Biochemist: Our target is small ribosomal subunit protein uS19 from Brachyspira hyodysenteriae: MSRSIKKGPFVDKNLFKKIQAGDNKHQIKTYSRASTIIPEMIGFTINVHNGKTFVAVYIQENMIGHKLGEFAPTRKFISHAGAAKVGKK

The starting design is an antibody Fv, numbered sequentially along each chain: VH: EVQLVESGGGLVQPGGSLRLSCAASGFDFSENSMNWVRQAPGKGLEWVGEIKSVNRGYTTHYAESVKGRFTISRDDSKNSLYLQMNSLKTEDTAVYYCARKYTFLDDGNYFSFNFDPWGQGTTVTVSS VL: DIVMTQTPLSLSVTPGQPASISCKSSQSLTVRDVMTFLNWVLQKPGQSPQRLIYEVSNRASGVPDRFSGSGSGTDFTLKISRVEAEDVGVYYCMQILKGYTFGQGTKLEIK

Here is the predicted structure of the unmutated complex.
């Protein structure tokens, strides 16, 4: 029994099961903004809740180690790529 | 219990072909990426290639030393992994292991294991 | 391609004495200070390889606590605090960040 166990990065159990089962074609949805992006997620589109709606996040290699919530902002943020999509509300 | 059993090894001449099999049991084979690793006599371990699970489209990746000559396939209905080896060379002489790529959560913490389990190996000898 | 270099390639140790094996990678295996993609594998005489240490320092199930791993970035170490006869075999470090690459192996023998 170890007094100190190195913890790996957090991943939500339900999200992990969906990734392992390979349900990519059925639009994986998650509320787990705190989940760390892991190599098994590369190539999936994960729909991450931002407090109001699900934001589609396509997982790329350079995202490994970030949290999912970093790509689904909790406020109405306008990025260069998304400026036209965030119009009048 | 989780098990992998390789078969199909033997003696073959350079330029020949051989097909290896790996039978899996004790886990959901269809959900796991599978790998071939080889070990030449008296040498260290060398990764040969990988085939991804059904959810990743069964995509394959190969070590440069075998690309174009070896083909990895799988039959999830039979829990079986295969290695088709063509245009064999003497440097392909080795014990060939199949291995499962395994990852898991421990208290919500991600850990990536490779390779667990390993099979017992099957011997391929390429000799004139 | 990530090259893994082990030293020494051979160890001969008196039972009860410590052993230490170094593994260096040509590129950092640590991603964003969150994950380190370095494992250790043991192959006992006449057996297939088996997992030993995962993600630098975590012992696989059934591995005695006399085994410990440490390191980060490009420099990693496997230590055995007191070598026993059952520890003989070849120890490989293995990177899993980009493809899969093994070190050359370190053969551990008993004097």
């Amino acid at each position: 029994m170890s007094r100190s166990i190195k913890k790996g990065p957090f991943v939500d159990k339900n999200l992990f099961k969906k990734i392992q089962a390979g349900d990519n074609k059925h639009q994986i949805k998650t509320y787990s903004r705190a989940s760390t992006i892991i190599p098994e997620m590369i190539g999936f589109t994960i729909n991450v809740h931002n407090g109001k709606t699900f934001v589609a996040v396509y997982i790329q290699e350079n995202m490994i180690g970030h949290k999912l919530g970093e790509f689904a902002p909790t406020r109405k943020f306008i990025s260069h790529a998304g400026a036209a999509k965030v119009g009048k509300k | 219990e989780v098990q992998l059993v390789e078969s199909g090894g033997g003696l073959v001449q350079p330029g020949g072909s051989l097909r290896l099999s790996c039978a899996a049991s004790g886990f959901d084979f269809s959900e796991n990426s599978m790998n071939w690793v080889r070990q030449a006599p008296g040498k260290g371990l060398e990764w040969v290639g990988e085939i991804k699970s059904v959810n990743r489209g069964y995509t394959t990746h190969y070590a440069e030393s075998v690309k174009g000559r070896f083909t990895i396939s799988r039959d999830d209905s039979k829990n079986s992994l295969y290695l088709q080896m063509n245009s064999l060379k003497t440097e392909d002489t080795a014990v060939y292991y199949c291995a499962r790529k395994y990852t898991f959560l421990d208290d919500g913490n991600y850990f990536s294991f490779n390779f667990d389990p390993w099979g017992q190996g099957t011997t391929v000898t390429v000799s004139s | 391609d990530i090259v893994m270099t082990q030293t020494p390639l051979s160890l001969s140790v008196t039972p009860g004495q410590p052993a230490s094996i170094s593994c260096k990678s040509s590129q950092s295996l640590t991603v964003r200070d969150v994950m380190t993609f370095l494992n250790w594998v043991l192959q006992k005489p006449g057996q297939s390889p088996q997992r030993l240490i995962y993600e630098v320092s975590n012992r696989a199930s059934g591995v005695p606590d006399r085994f410990s791993g440490s390191g980060s970035g490009t420099d990693f170490t496997l230590k055995i605090s007191r070598v026993e006869a059952e520890d003989v075999g070849v120890y490989y470090c293995m990177q899993i960040l980009k493809g899969y690459t093994f070190g050359q192996g370190t053969k551990l023998e008993i004097k």

How does it sit?

Structural biologist: Each structure and binding verdict here is a prediction from a modelled interface, not a measurement. CDR-H3 lies along target K7 to F16 and reaches target E40. Heavy N55 and R56 hydrogen-bond to the target backbone, while CDR-L1 meets target P9, P39 and the loop around I64.

Biochemist: After light N58D, how well does it bind?

Structural biologist: Probably less well, so the start remains the current lead. The asparagine grazes target I5 and K6, and the aspartate rests against K6. Heavy N55 and light R32 each lose a hydrogen bond, which may outweigh any charge attraction.

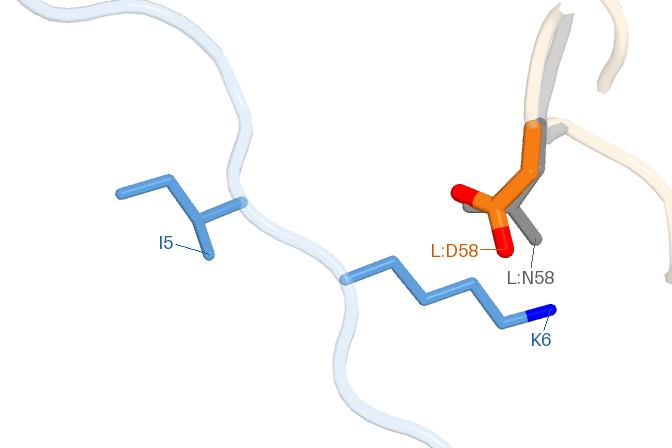
Light N58D beside target I5 and K6, with the old side chain gray, the new one orange and target residues blue. Here and below, any dashes link polar atoms that lie close in one sampled model; only those that persist from model to model count as bonds in the text.

Biochemist: What is the expected outcome of heavy L105I with light R32G?

Structural biologist: Probably diminished binding. The leucine lies against target V11, K13 and F16, and the arginine hydrogen-bonds to target N62, I64 and H66. The variant cannot be placed reliably, so its contacts offer no explanation.

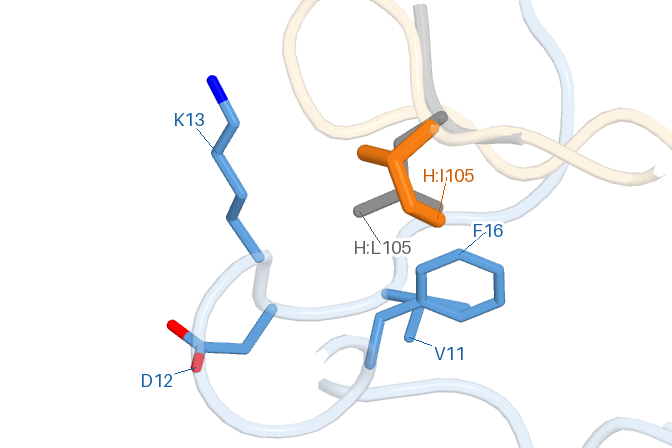
Heavy L105I with target V11, D12, K13 and F16.

Biochemist: Is heavy T103V likely to harm binding?

Structural biologist: No, it is predicted to help, and it becomes the current lead. Valine keeps threonine's contact with target E40 and adds target F16. A methyl in place of the hydroxyl plausibly suits that aromatic ring.

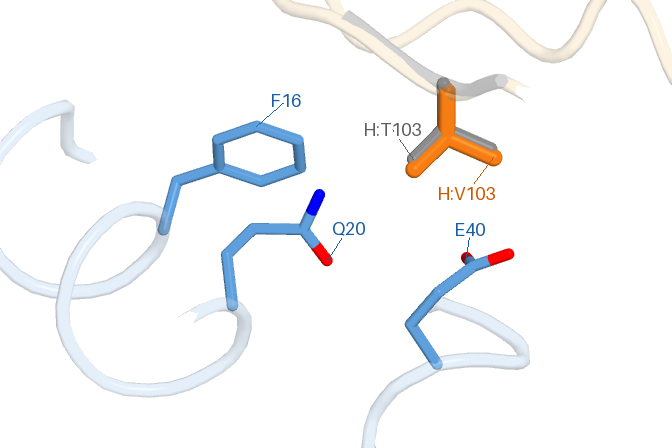
Heavy T103V near target F16, Q20 and E40.

Biochemist: With light R32W, would the complex be more or less stable?

Structural biologist: Less stable, by prediction. Tryptophan still touches target G65 and H66 but loses arginine's hydrogen bonds to H66 and the backbone of N62 and I64. Bulk alone seems insufficient for this loop.

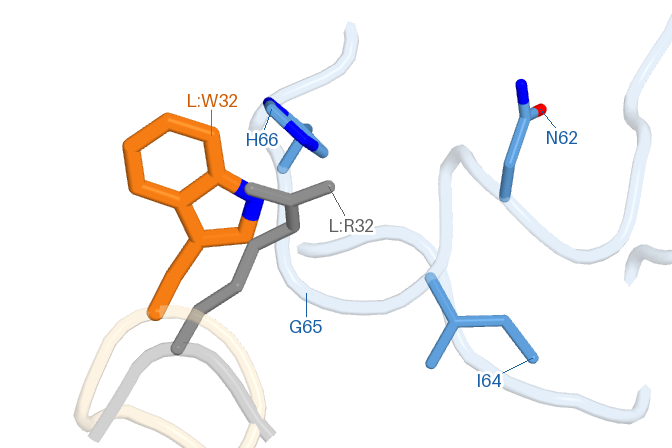
Light R32W beside target N62, I64, G65 and H66.

Biochemist: Suppose we swap in heavy L105G. Is that an upgrade?

Structural biologist: No, a predicted downgrade. Glycine has no side chain to cover target V11, K13 and F16, and neighbouring CDR-H3 residues lose contacts too. Lost hydrophobic packing and a floppier loop could both contribute.

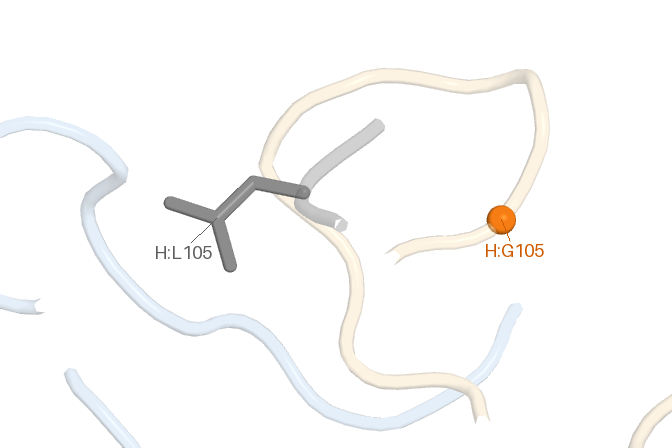
Heavy L105G, with the old binder laid onto the new pose.

Biochemist: After heavy V103S and F111Y, how well does it bind?

Structural biologist: Probably better, and both enter the current lead. Serine trades valine's packing against target F16 and E40 for a hydrogen bond to E40. Tyrosine stays against target K7 and G8 and adds a hydrogen bond to the G8 backbone. Either bond may help, although heavy K101 loses a salt bridge to target E40.

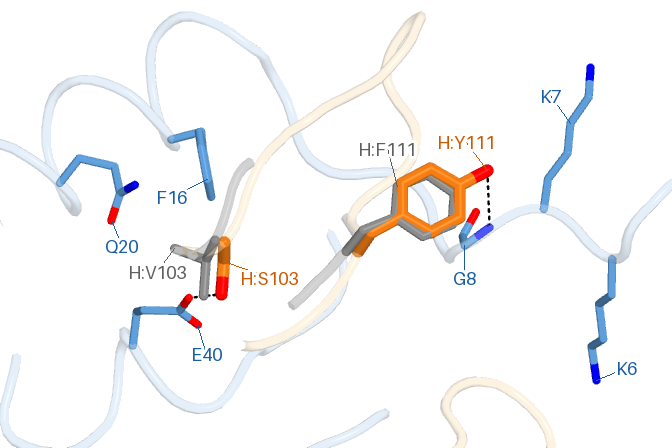
Heavy V103S and F111Y with target K7, G8, F16 and E40.

Biochemist: What should we expect from light D33I with light N58R?

Structural biologist: Probably weaker binding. Arginine turns a glancing contact into packing against target I5 and a hydrogen bond to the K6 backbone. However, isoleucine loses aspartate's backbone bond to target K6, and light R32 releases the backbone of target N62 and I64. Those losses may dominate.

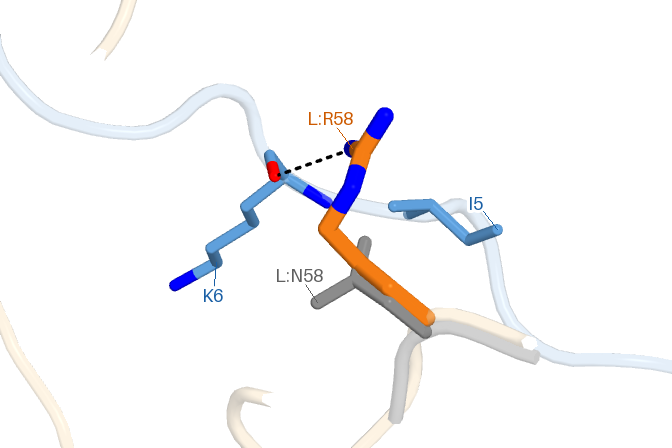
Light N58R next to target I5 and K6.

Biochemist: Is heavy N55D with light F37Y likely to be harmful?

Structural biologist: Yes, it is predicted to be very harmful. Aspartate gives up asparagine's hydrogen bond and packing with target A21, keeping G22 and bonding through its backbone to K25. Tyrosine only brushes target P39, where phenylalanine sits snugly, and heavy Y110 also loses that proline. Either mutation could be responsible.

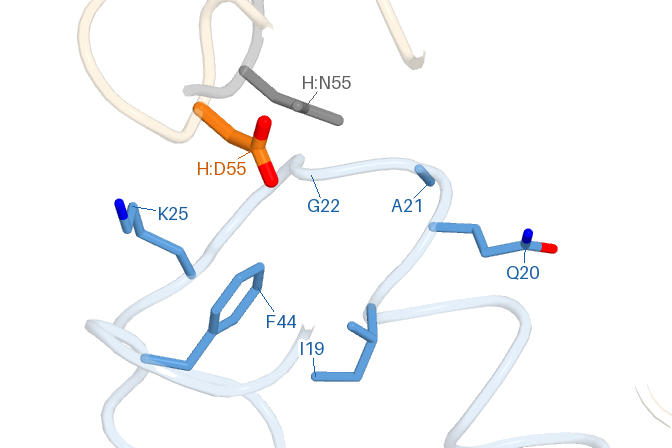
Heavy N55D among target I19, Q20, A21, G22, K25 and F44.

Biochemist: If heavy N55D goes in with light V31N, is the complex more or less stable?

Structural biologist: Less stable in the model. Aspartate again loses target A21, while light 31 touches target I64 with either side chain. Suspicion falls on the shared aspartate, which cannot donate a side-chain hydrogen bond to a backbone carbonyl, but neither trial isolates it.

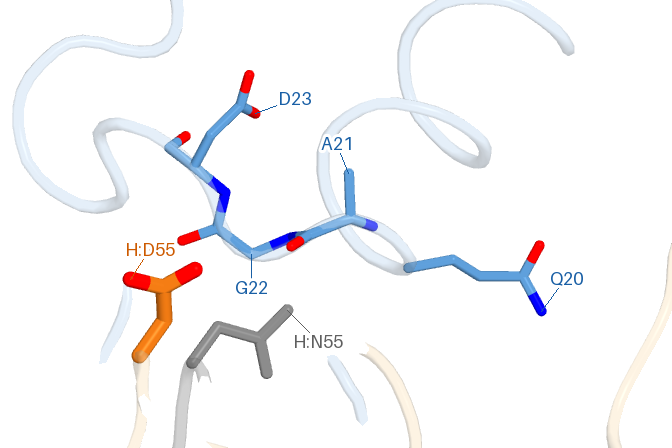
Heavy N55D near target Q20, A21, G22 and D23.

Biochemist: Would heavy N109Q with heavy Y110R be an upgrade?

Structural biologist: No, the prediction is more of a wash, so the current lead stays. The pose shifts, taking heavy 109 from target K7 and G8 to F10, V11 and K13. Arginine loses tyrosine's broad contact around target P9 and sits near the like-charged target K6. Heavy Y111 takes over the backbone bond to target P9, perhaps compensating.

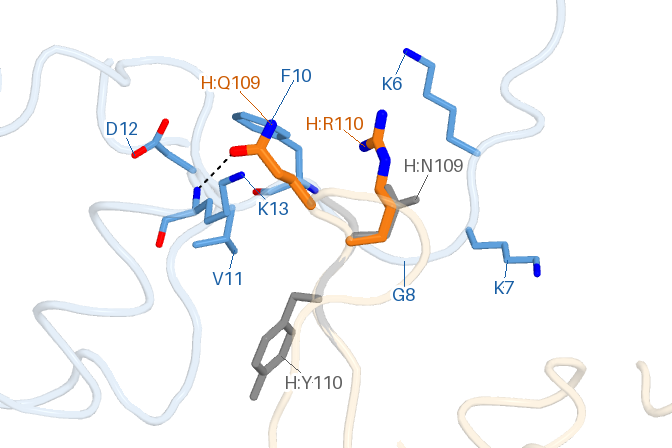
Heavy N109Q and Y110R along target K6, K7, G8, F10, V11 and K13.

Biochemist: After light R32G alone, how well does it bind?

Structural biologist: Probably far less well. Arginine's hydrogen bonds and packing along target N62 to H66 disappear, and glycine makes no lasting contact. As a lone mutation, it gives good grounds to infer that this side chain anchors the light chain.

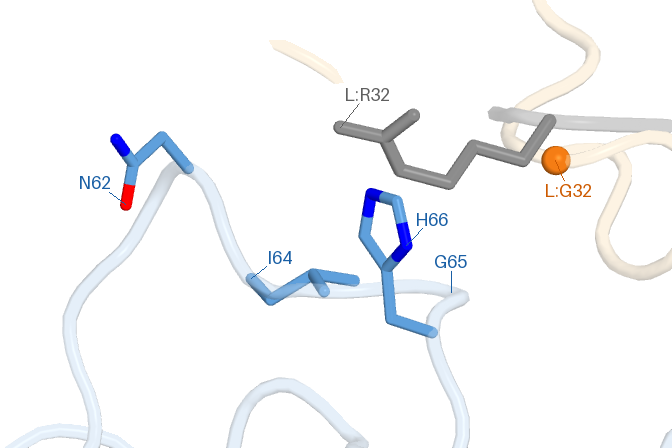
Light R32G with target N62, I64, G65 and H66.

Biochemist: What is the expected outcome of heavy S103V with heavy G108N?

Structural biologist: Probably improved binding, and this becomes the current lead. Valine exchanges serine's hydrogen bond to target E40 for packing against F16 and E40, plus a backbone bond to Q20. Asparagine loses glycine's backbone bond with target V11 and only skims F10. The pose shifts and heavy K101 regains its salt bridge to target E40, so the gain may reflect the whole rearrangement.

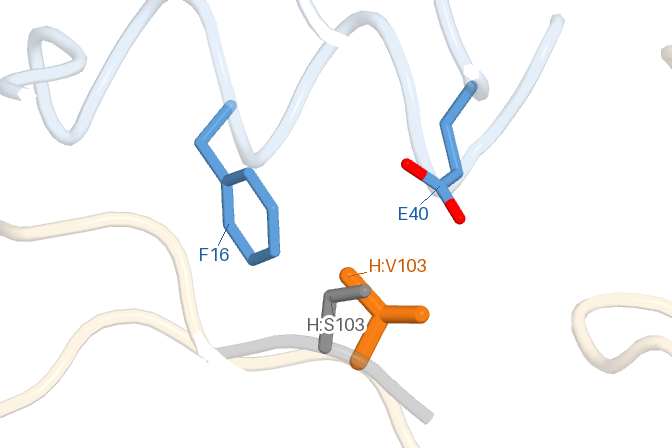
Heavy S103V beside target F16 and E40.

Biochemist: Are heavy N55S and N109H likely to hurt?

Structural biologist: No, they are predicted to be neutral together, and neither is kept. Serine retains the backbone bond to target K25 but loses I19, G22 and F44. Histidine keeps target F10 and the V11 backbone bond, losing K13. The contacts don't explain why these losses cost so little.

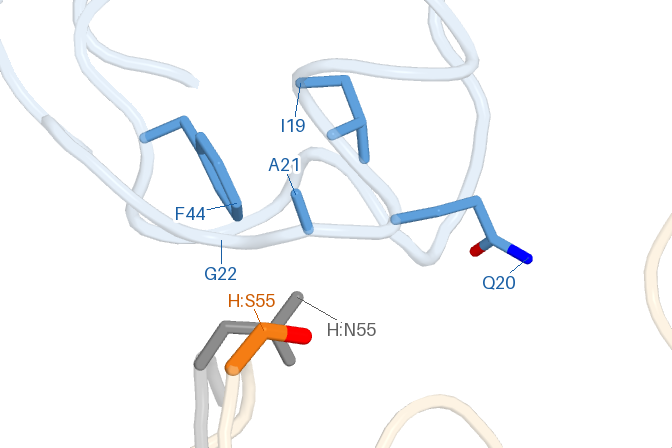
Heavy N55S near target I19, Q20, A21, G22 and F44.

Biochemist: With heavy Y110W and light R32Q, would the complex be more or less stable?

Structural biologist: Much less stable, by prediction. Tyrosine lies against target G8, P9 and F10, whereas tryptophan reaches from P9 to I38, P39 and E40 in a shifted pose that lacks the heavy K101 salt bridge. Glutamine keeps arginine's contacts with target G65 and H66 but has no charge. The shift or the lost charge could be the cause.

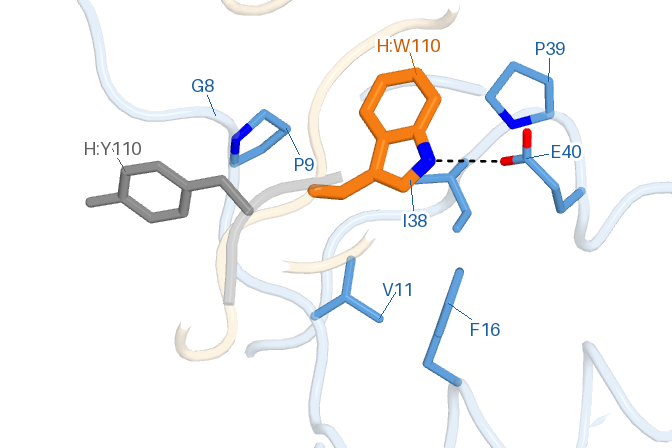
Heavy Y110W among target P9, V11, I38, P39 and E40.

Biochemist: Suppose we swap in heavy Y111L and light R32G. Is that an upgrade?

Structural biologist: No, a large predicted downgrade. In the current lead, the tyrosine contacts target P9, I38, P39 and E40, and the arginine holds target G65 and H66. No trustworthy pose emerges for the variant. Light R32G is damaging alone in the earlier prediction, so leucine's share is unclear.

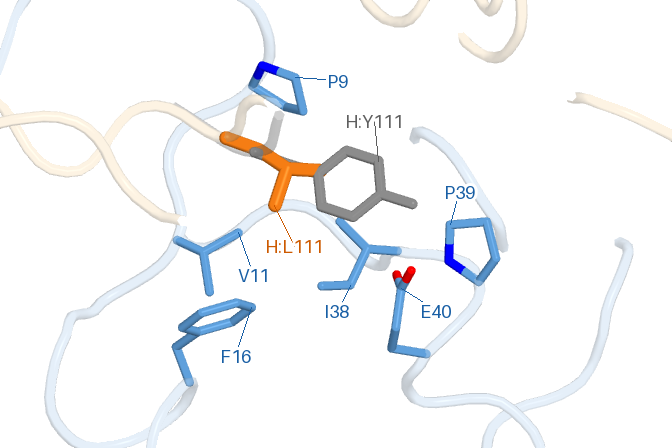
Heavy Y111L with target P9, V11, F16, I38, P39 and E40.

Biochemist: Which design comes out best overall?

Structural biologist: The one carrying heavy T103V, G108N and F111Y, predicted to bind far better than the start, with a confidently modelled interface: VH: EVQLVESGGGLVQPGGSLRLSCAASGFDFSENSMNWVRQAPGKGLEWVGEIKSVNRGYTTHYAESVKGRFTISRDDSKNSLYLQMNSLKTEDTAVYYCARKYVFLDDNNYYSFNFDPWGQGTTVTVSS VL: DIVMTQTPLSLSVTPGQPASISCKSSQSLTVRDVMTFLNWVLQKPGQSPQRLIYEVSNRASGVPDRFSGSGSGTDFTLKISRVEAEDVGVYYCMQILKGYTFGQGTKLEIK

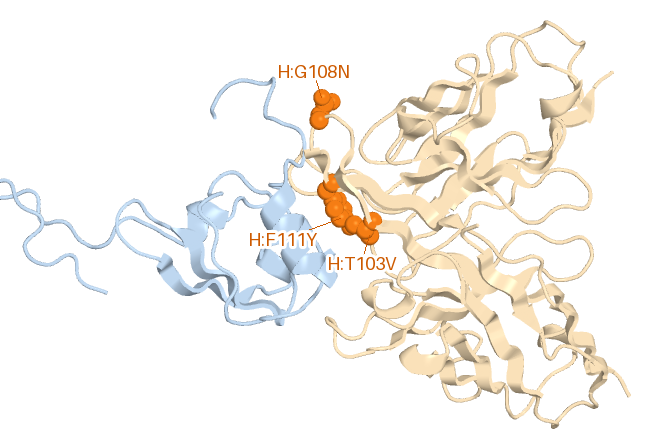
The whole final complex, with the target pale blue, the binder pale orange and side chains that differ from the start as orange spheres.

Biochemist: So what does this target want from a binder?

Structural biologist: The predictions favor a CDR-H3 that combines hydrophobic packing with backbone pairing. Valine at heavy 103 and leucine at heavy 105 cover target F16, although serine at 103 also appears in an improved pair. Heavy N109 and Y111 pair with the backbone of target V11 and P9, while the heavy Y110 ring lies along target G8 to F10. Target E40 takes a hydrogen bond from heavy Y111 and a salt bridge from heavy K101.

On the flanks, they favor arginine at light 32, which both packs and hydrogen-bonds at target H66. More tentatively, they favor a neutral polar residue at heavy 55 and phenylalanine at light 37. They argue against glycine at heavy 105, glycine or tryptophan at light 32, and aspartate at light 58. Aspartate at heavy 55 and tryptophan at heavy 110 also look risky, though that evidence comes only from paired mutations.